# Fitting a minibinder to a zebra mussel protein

The target was a cleavage/polyadenylation specificity factor A subunit N-terminal domain-containing protein from the zebra mussel, Dreissena polymorpha. Its binding site combined loops rich in aromatic and other hydrophobic side chains with a more polar patch on helix and strand segments.

Target sequence: MLLCFAVDRCVVSPTGDKLYIINRLQHKLLTLARDGTLVATLTFPAVESPQDVHVTPACQVLLICGMQILQIDSEGRSKLATLVTDRDGVYFPLSVCFSSTTSSIIVGMLMNNNIMVFRVK

Starting binder, 94 residues: DIYKKIDKLSPKKAKKVAKNSRIFLGYVIKMLKKNYSPKDKKAKYYINFFKKQKKLLKENSDDKKIKKILKDIAKFFMENGMDELLLRFLDIIQ

All structures and binding effects described here were predicted by computation, and none was measured.

In the starting model, the binder's helix 2 lay against the target's Val47, Tyr91 and Phe92, while helix 5 stretched from the target's Leu110 to its Arg24 and His27. Each step edited the best design so far, called the template, and was compared with it.

## Helix 5 and the polar patch

In step 1, editing arginine 88 to lysine seemed strongly unfavorable to predicted binding. The binder's Arg88, on helix 5, had rested against the target's Gln51 and Phe92 and hydrogen-bonded to the backbone of its Gly66 and Pro93. With lysine, the binder could not be placed reliably. Lysine keeps the positive charge, so arginine's flat guanidinium group, which donates hydrogen bonds in several directions, probably mattered. The edit was dropped.

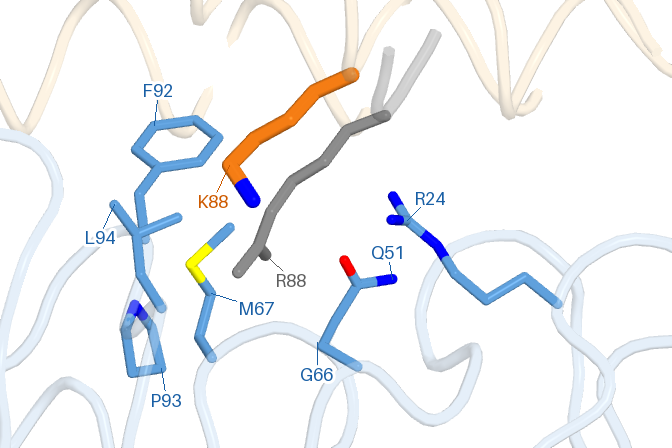
Arginine 88 to lysine, with the old side chain gray, the new one orange, and target residues including Gln51, Gly66, Phe92 and Pro93 blue. Throughout, dashed lines are the polar contacts of just the one model drawn; the text goes by what most predictions agree on, which may be fewer bonds.

In step 2, aspartate 91 to glutamate, within helix 5, favored predicted binding and gave a new template. Glu91 kept the aspartate's contacts: a salt bridge to the target's Arg24, packing against its Ser49, and hydrogen bonds to its His27 and Gln51. The binder's Glu84 also gained a salt bridge to that arginine, although the binder's Arg88 now brought a like charge near it. The extra methylene may have let these charged groups settle more favorably.

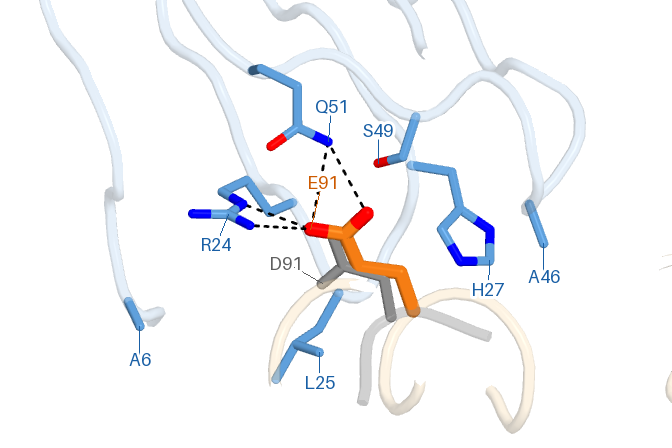
Aspartate 91 to glutamate, beside the target's Arg24, His27, Ser49 and Gln51.

The step 3 variant, with phenylalanine 24 to isoleucine and glutamine 94 to asparagine, was predicted to bind the target better, and both edits were kept. On helix 2, Ile24 met the target's Phe92 as phenylalanine had. At the binder's tail, Asn94 hydrogen-bonded to the backbone of the target's Leu25, where glutamine had only leaned on that residue.

Elsewhere, the binder's Leu87 reached the target's Arg24, the binder's Ile23 left the target's Val47, and the binder's Arg88 traded its hydrogen bond with the target's Gly66 for one with Gln51. Neither edit could be credited alone.

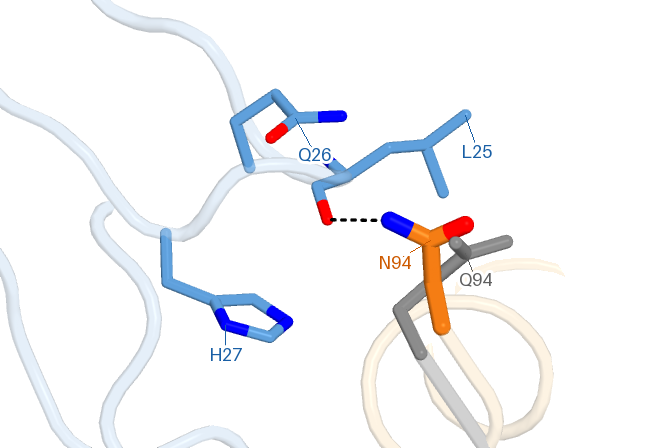
Glutamine 94 to asparagine, beside the target's Leu25, Gln26 and His27.

## Around the target's Phe92

When it came to step 4, with lysine 30 to tyrosine, methionine 31 to valine and leucine 85 to tyrosine, predicted binding got far worse. On helix 2, Lys30 had lain against the target's Tyr91, and Met31 against its Tyr91, Phe92, Leu110 and Met111. Leu85 had joined the same hydrophobic cluster from helix 5. No dependable bound arrangement emerged. Valine may have been too short, or a tyrosine too bulky, but the cause was unresolved and the template stood.

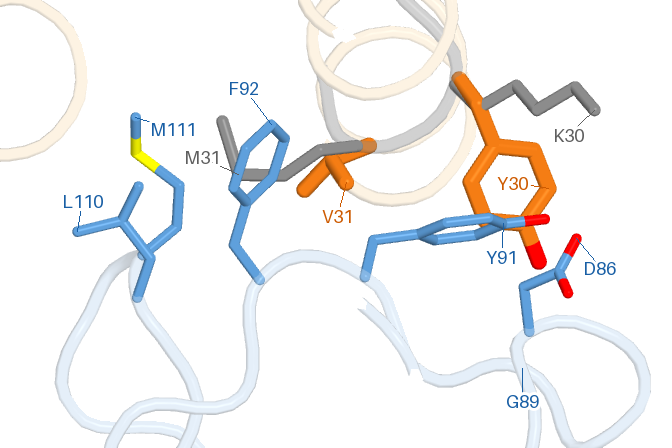
Methionine 31 to valine and lysine 30 to tyrosine, laid onto the template's pose near the target's Tyr91, Phe92 and Met111.

In step 5, placing leucine 85 to tryptophan, arginine 88 to alanine and asparagine 94 to glutamate in the template seemed highly unfavorable to modelled binding. The binder's position became uncertain, and the edits were discarded. Alanine could not supply the arginine's hydrogen bonds to the target's Gln51 and Pro93, a plausible cause given step 1. Tryptophan might also have crowded the target's Phe92 and Leu110, and glutamate might have disturbed the tail's bond to the target's Leu25.

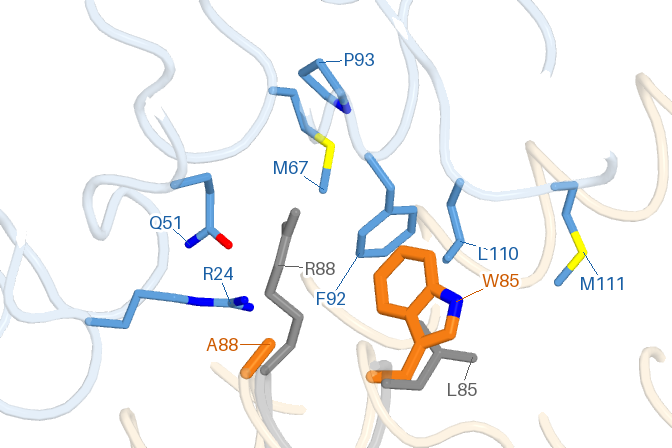
Arginine 88 to alanine and leucine 85 to tryptophan, laid onto the template's pose near the target's Gln51, Phe92 and Leu110.

In step 6, tyrosine 36 to arginine with leucine 85 to phenylalanine had a roughly neutral influence on predicted binding, so the template stayed. The binder's Tyr36, in a loop, had touched the target's Met111, whereas arginine found no lasting partner. Phe85 covered the target's Phe92 and Leu110 as leucine had, and the binder's Arg88 lost its bond to the target's Pro93. Position 85 apparently had room for a plain aromatic ring, at least in this pairing.

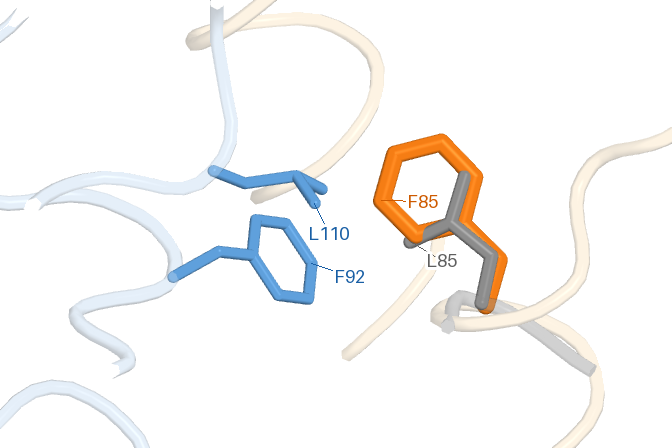
Leucine 85 to phenylalanine, beside the target's Phe92 and Leu110.

The step 7 variant, with tyrosine 36 to arginine, leucine 87 to arginine and arginine 88 to asparagine, was predicted to bind far worse. It gave no trustworthy complex and was set aside. The binder's Leu87 had rested on the target's Arg24, so an arginine there risked repulsion. Asparagine at position 88 was probably too short to span the target's Gln51, Phe92 and Pro93. The loop edit, tolerated in step 6, was a less likely cause.

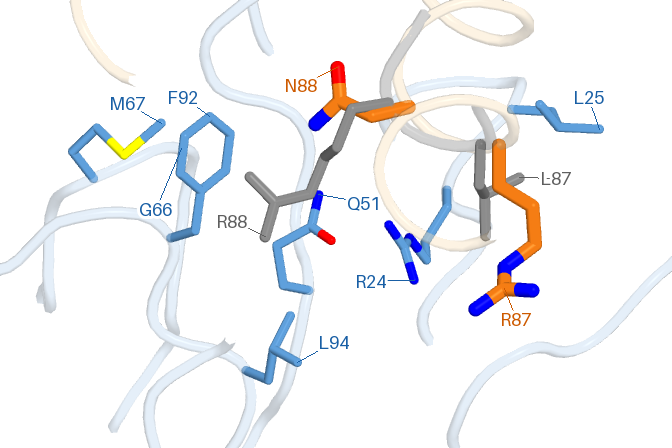
Arginine 88 to asparagine and leucine 87 to arginine, laid onto the template's pose near the target's Arg24, Gln51 and Phe92.

As for step 8, isoleucine 24 to leucine with leucine 90 to tryptophan, computed binding got worse, and neither edit was kept. The binder's Leu24 still met the target's Phe92, and Trp90 on helix 5 settled against the target's Leu25, which leucine had only grazed. The binder's Ile23 and Ile92 also reached the target's Val47, but the tail lost its hydrogen bond to Leu25. That loss may have outweighed the added packing.

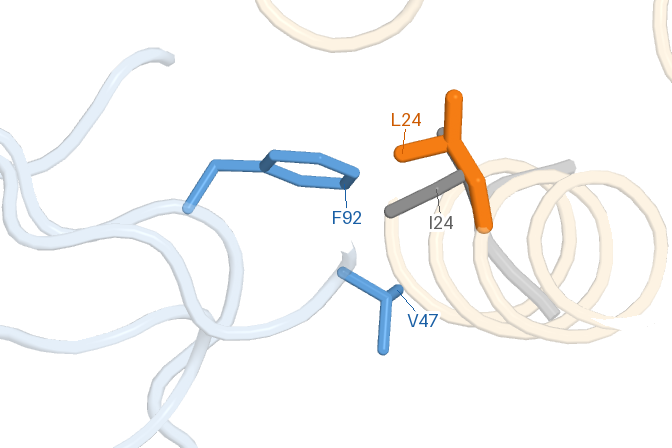
Isoleucine 24 to leucine, beside the target's Val47 and Phe92.

## The end of helix 2 and the tail

In step 9, lysine 34 to glutamine, asparagine 35 to lysine and leucine 87 to methionine together seemed favorable to predicted binding, and all entered the template. The binder's Gln34 kept lysine's contacts with the target's Gly89 backbone and Tyr91. Its neighbor Lys35 exchanged asparagine's hydrogen bond to the target's Asn114 for one to the Leu110 backbone, and lay along both Met111 and Asn112.

On helix 5, Met87 touched the target's Leu25 as well as its Arg24. The binder's Ile92 gained the target's Val47, while the binder's Met31 lost the target's Met111. Longer, flexible side chains may have reached these edges better, though no edit was isolated here.

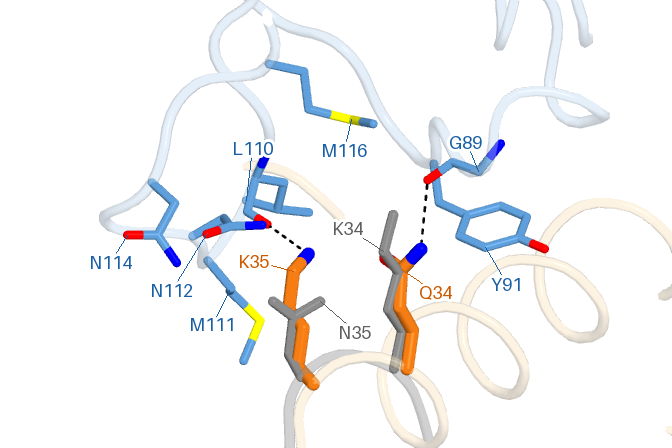
Asparagine 35 to lysine and lysine 34 to glutamine, beside the target's Gly89, Tyr91, Leu110, Met111 and Asn112.

In step 10, glutamine 34 to threonine and asparagine 94 to leucine disfavored modelled binding and were dropped. The shorter Thr34 lost the bond to the target's Gly89 and only brushed its Tyr91. Leu94 still touched the target's Leu25, but no longer hydrogen-bonded to it. Both edits thus removed bonds to the target's backbone, which a new contact between the binder's Ile24 and the target's Val47 apparently did not repay.

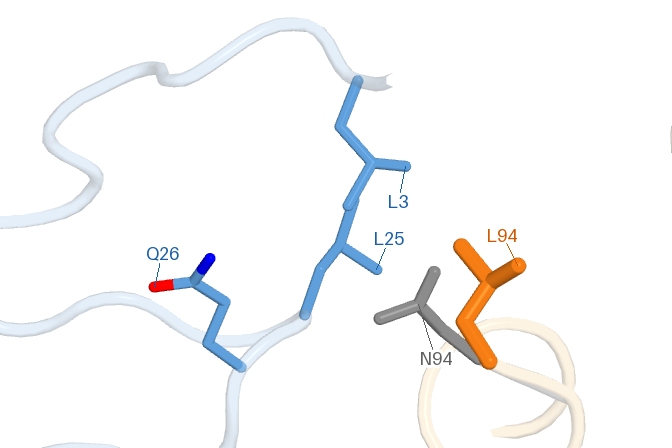
Asparagine 94 to leucine, beside the target's Leu3, Leu25 and Gln26.

## The target's Arg24 and the loops under helix 2

The glutamate 91 to aspartate variant of step 11 was predicted to bind worse, so glutamate stayed. Aspartate retained the salt bridge to the target's Arg24 and the bonds to its His27 and Gln51, and added contact with its Ser49. The binder's Arg88 regained the target's Gly66. However, the target's Leu25 lost its packing with the binder's Met87 and its hydrogen bond from the tail. Together with step 2, this suggested that the longer acid positioned helix 5 better.

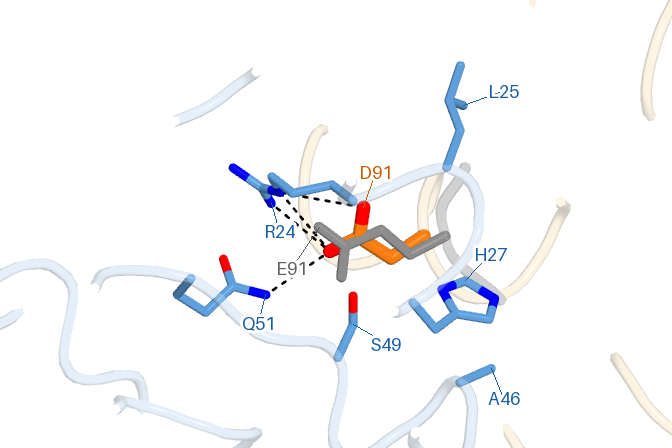
Glutamate 91 to aspartate, beside the target's Arg24, Leu25, His27 and Gln51.

With step 12, valine 28 to phenylalanine, methionine 31 to isoleucine and glutamate 91 to lysine, predicted binding got far worse. No reliable placement was found, and the template stood. Lysine put a positive charge where glutamate had paired with the target's Arg24, making repulsion a likely contributor. The binder's Val28 and Met31 had both touched the target's Phe92, so their replacements could also have spoiled that fit.

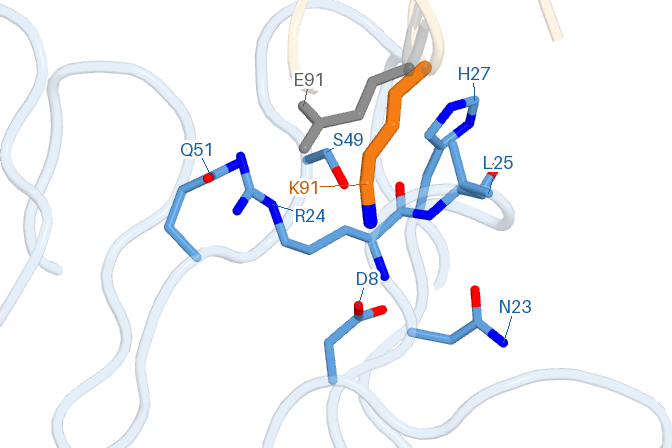
Glutamate 91 to lysine, laid onto the template's pose near the target's Arg24, His27 and Gln51.

In step 13, lysine 35 to methionine seemed unfavorable to computed binding and was not kept. Methionine still rested on the target's Met111, but lost the contact with its Asn112 and the hydrogen bond to its Leu110 backbone. Both side chains are long and flexible, so the difference probably lay in lysine's amino group, which can donate to a backbone carbonyl.

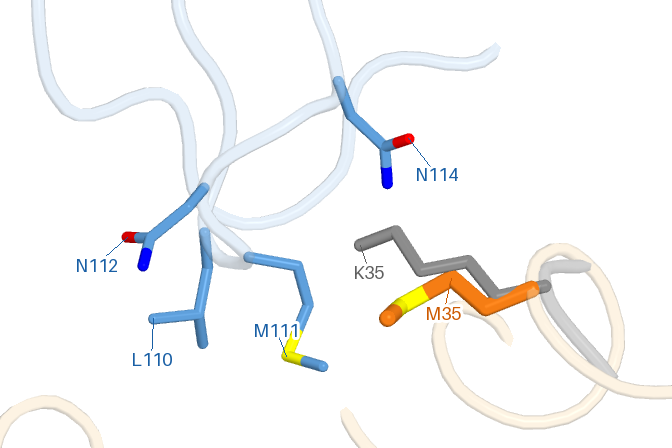
Lysine 35 to methionine, beside the target's Leu110, Met111 and Asn112.

In step 14, glutamate 91 to arginine, within helix 5, strongly disfavored predicted binding and was rejected. Hydrogen bonds to the target's His27 and Gln51 survived, but the salt bridge to its Arg24 became a meeting of like charges. The binder's Glu84 lost its own bridge too, and its Met87 left the target's Arg24 and Leu25. New packing against the target's Leu25 and Val47 did not compensate, and this lone edit pointed to a need for negative charge at position 91.

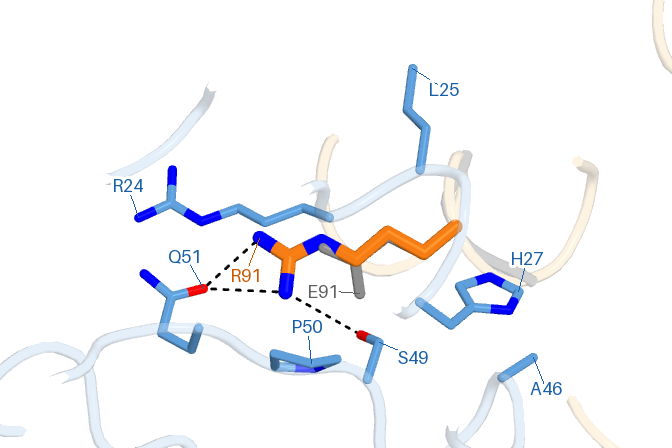
Glutamate 91 to arginine, beside the target's Arg24, Leu25, His27 and Gln51.

The step 15 variant, with asparagine 20 to tyrosine, methionine 31 to phenylalanine and asparagine 94 to glutamine, was predicted to bind far worse and was discarded. On helix 2, Tyr20 touched the target's Ala46 as well as its Val47. Phe31 kept the target's Tyr91 and gained its Met111, but lost Phe92 and Leu110, while the binder's Gln94 lacked the tail's hydrogen bond. These losses may have outweighed several gains elsewhere, with a rigid ring perhaps unable to follow the surface as methionine had.

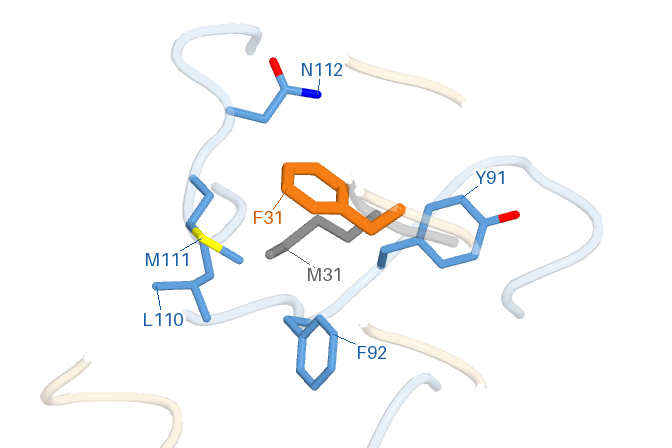
Methionine 31 to phenylalanine, beside the target's Tyr91, Phe92, Leu110 and Met111.

When it came to step 16, with valine 28 to tryptophan, glutamate 84 to phenylalanine and leucine 90 to methionine, modelled binding got far worse. The complex could not be predicted with confidence, and the template stayed. The binder's Glu84 had lain against the target's Leu94 and Leu110 while forming a salt bridge to its Arg24, a bond phenylalanine cannot make. Tryptophan may have crowded the target's Phe92, whereas position 90 had made little contact. Their effects could not be separated.

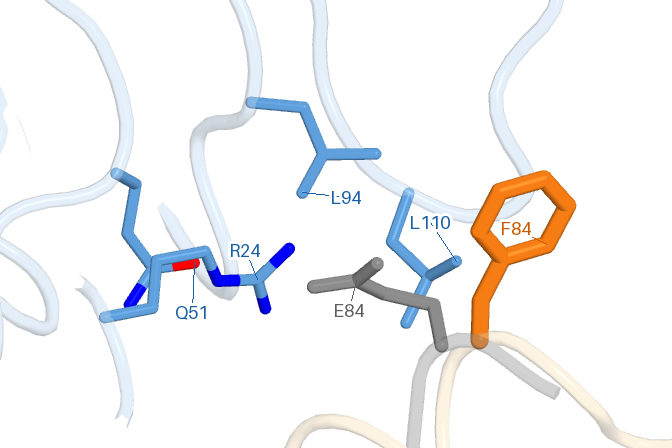
Glutamate 84 to phenylalanine, laid onto the template's pose near the target's Arg24, Leu94 and Leu110.

## The whole interface

The best design came from step 9 and carried the edits of steps 2, 3 and 9: Ile24, Gln34, Lys35, Met87, Glu91 and Asn94. It was predicted to bind far better than the start, with a confidently modelled interface.

Final binder sequence: DIYKKIDKLSPKKAKKVAKNSRIILGYVIKMLKQKYSPKDKKAKYYINFFKKQKKLLKENSDDKKIKKILKDIAKFFMENGMDELLMRFLEIIN

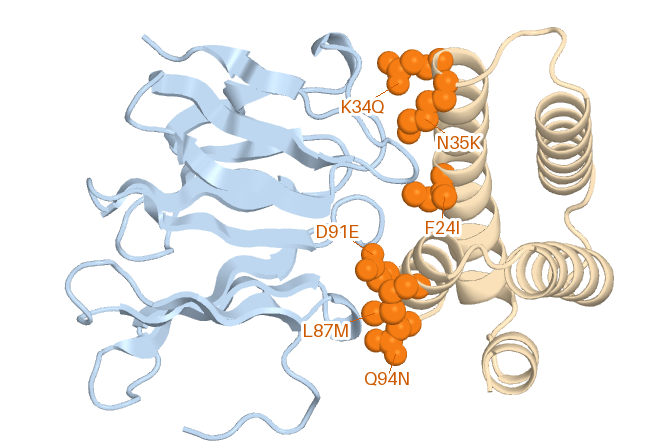
The final complex, with the target pale blue, the binder pale orange, and side chains that differ from the start as orange spheres.

The predictions favored a binder that covered the target's Tyr91, Phe92 and Leu110 with hydrophobic side chains, here Ile24, Tyr27, Val28, a flexible Met31, and leucine or possibly phenylalanine at 85. On helix 5, they favored arginine at 88 for its hydrogen bonds, and glutamate at 91, joined by Glu84, to pair with the target's Arg24. At the edges, they favored donors that reached the target's backbone: Lys35 most clearly, with Gln34 and Asn94 supported only by combined edits.

They disfavored replacing the binder's Arg88, even with lysine, shortening Glu91 or reversing its charge, and trading edge hydrogen bonds for hydrophobic contact. Aromatic residues at binder position 28 and replacements for Met31 also looked risky, although these were only tried alongside other edits.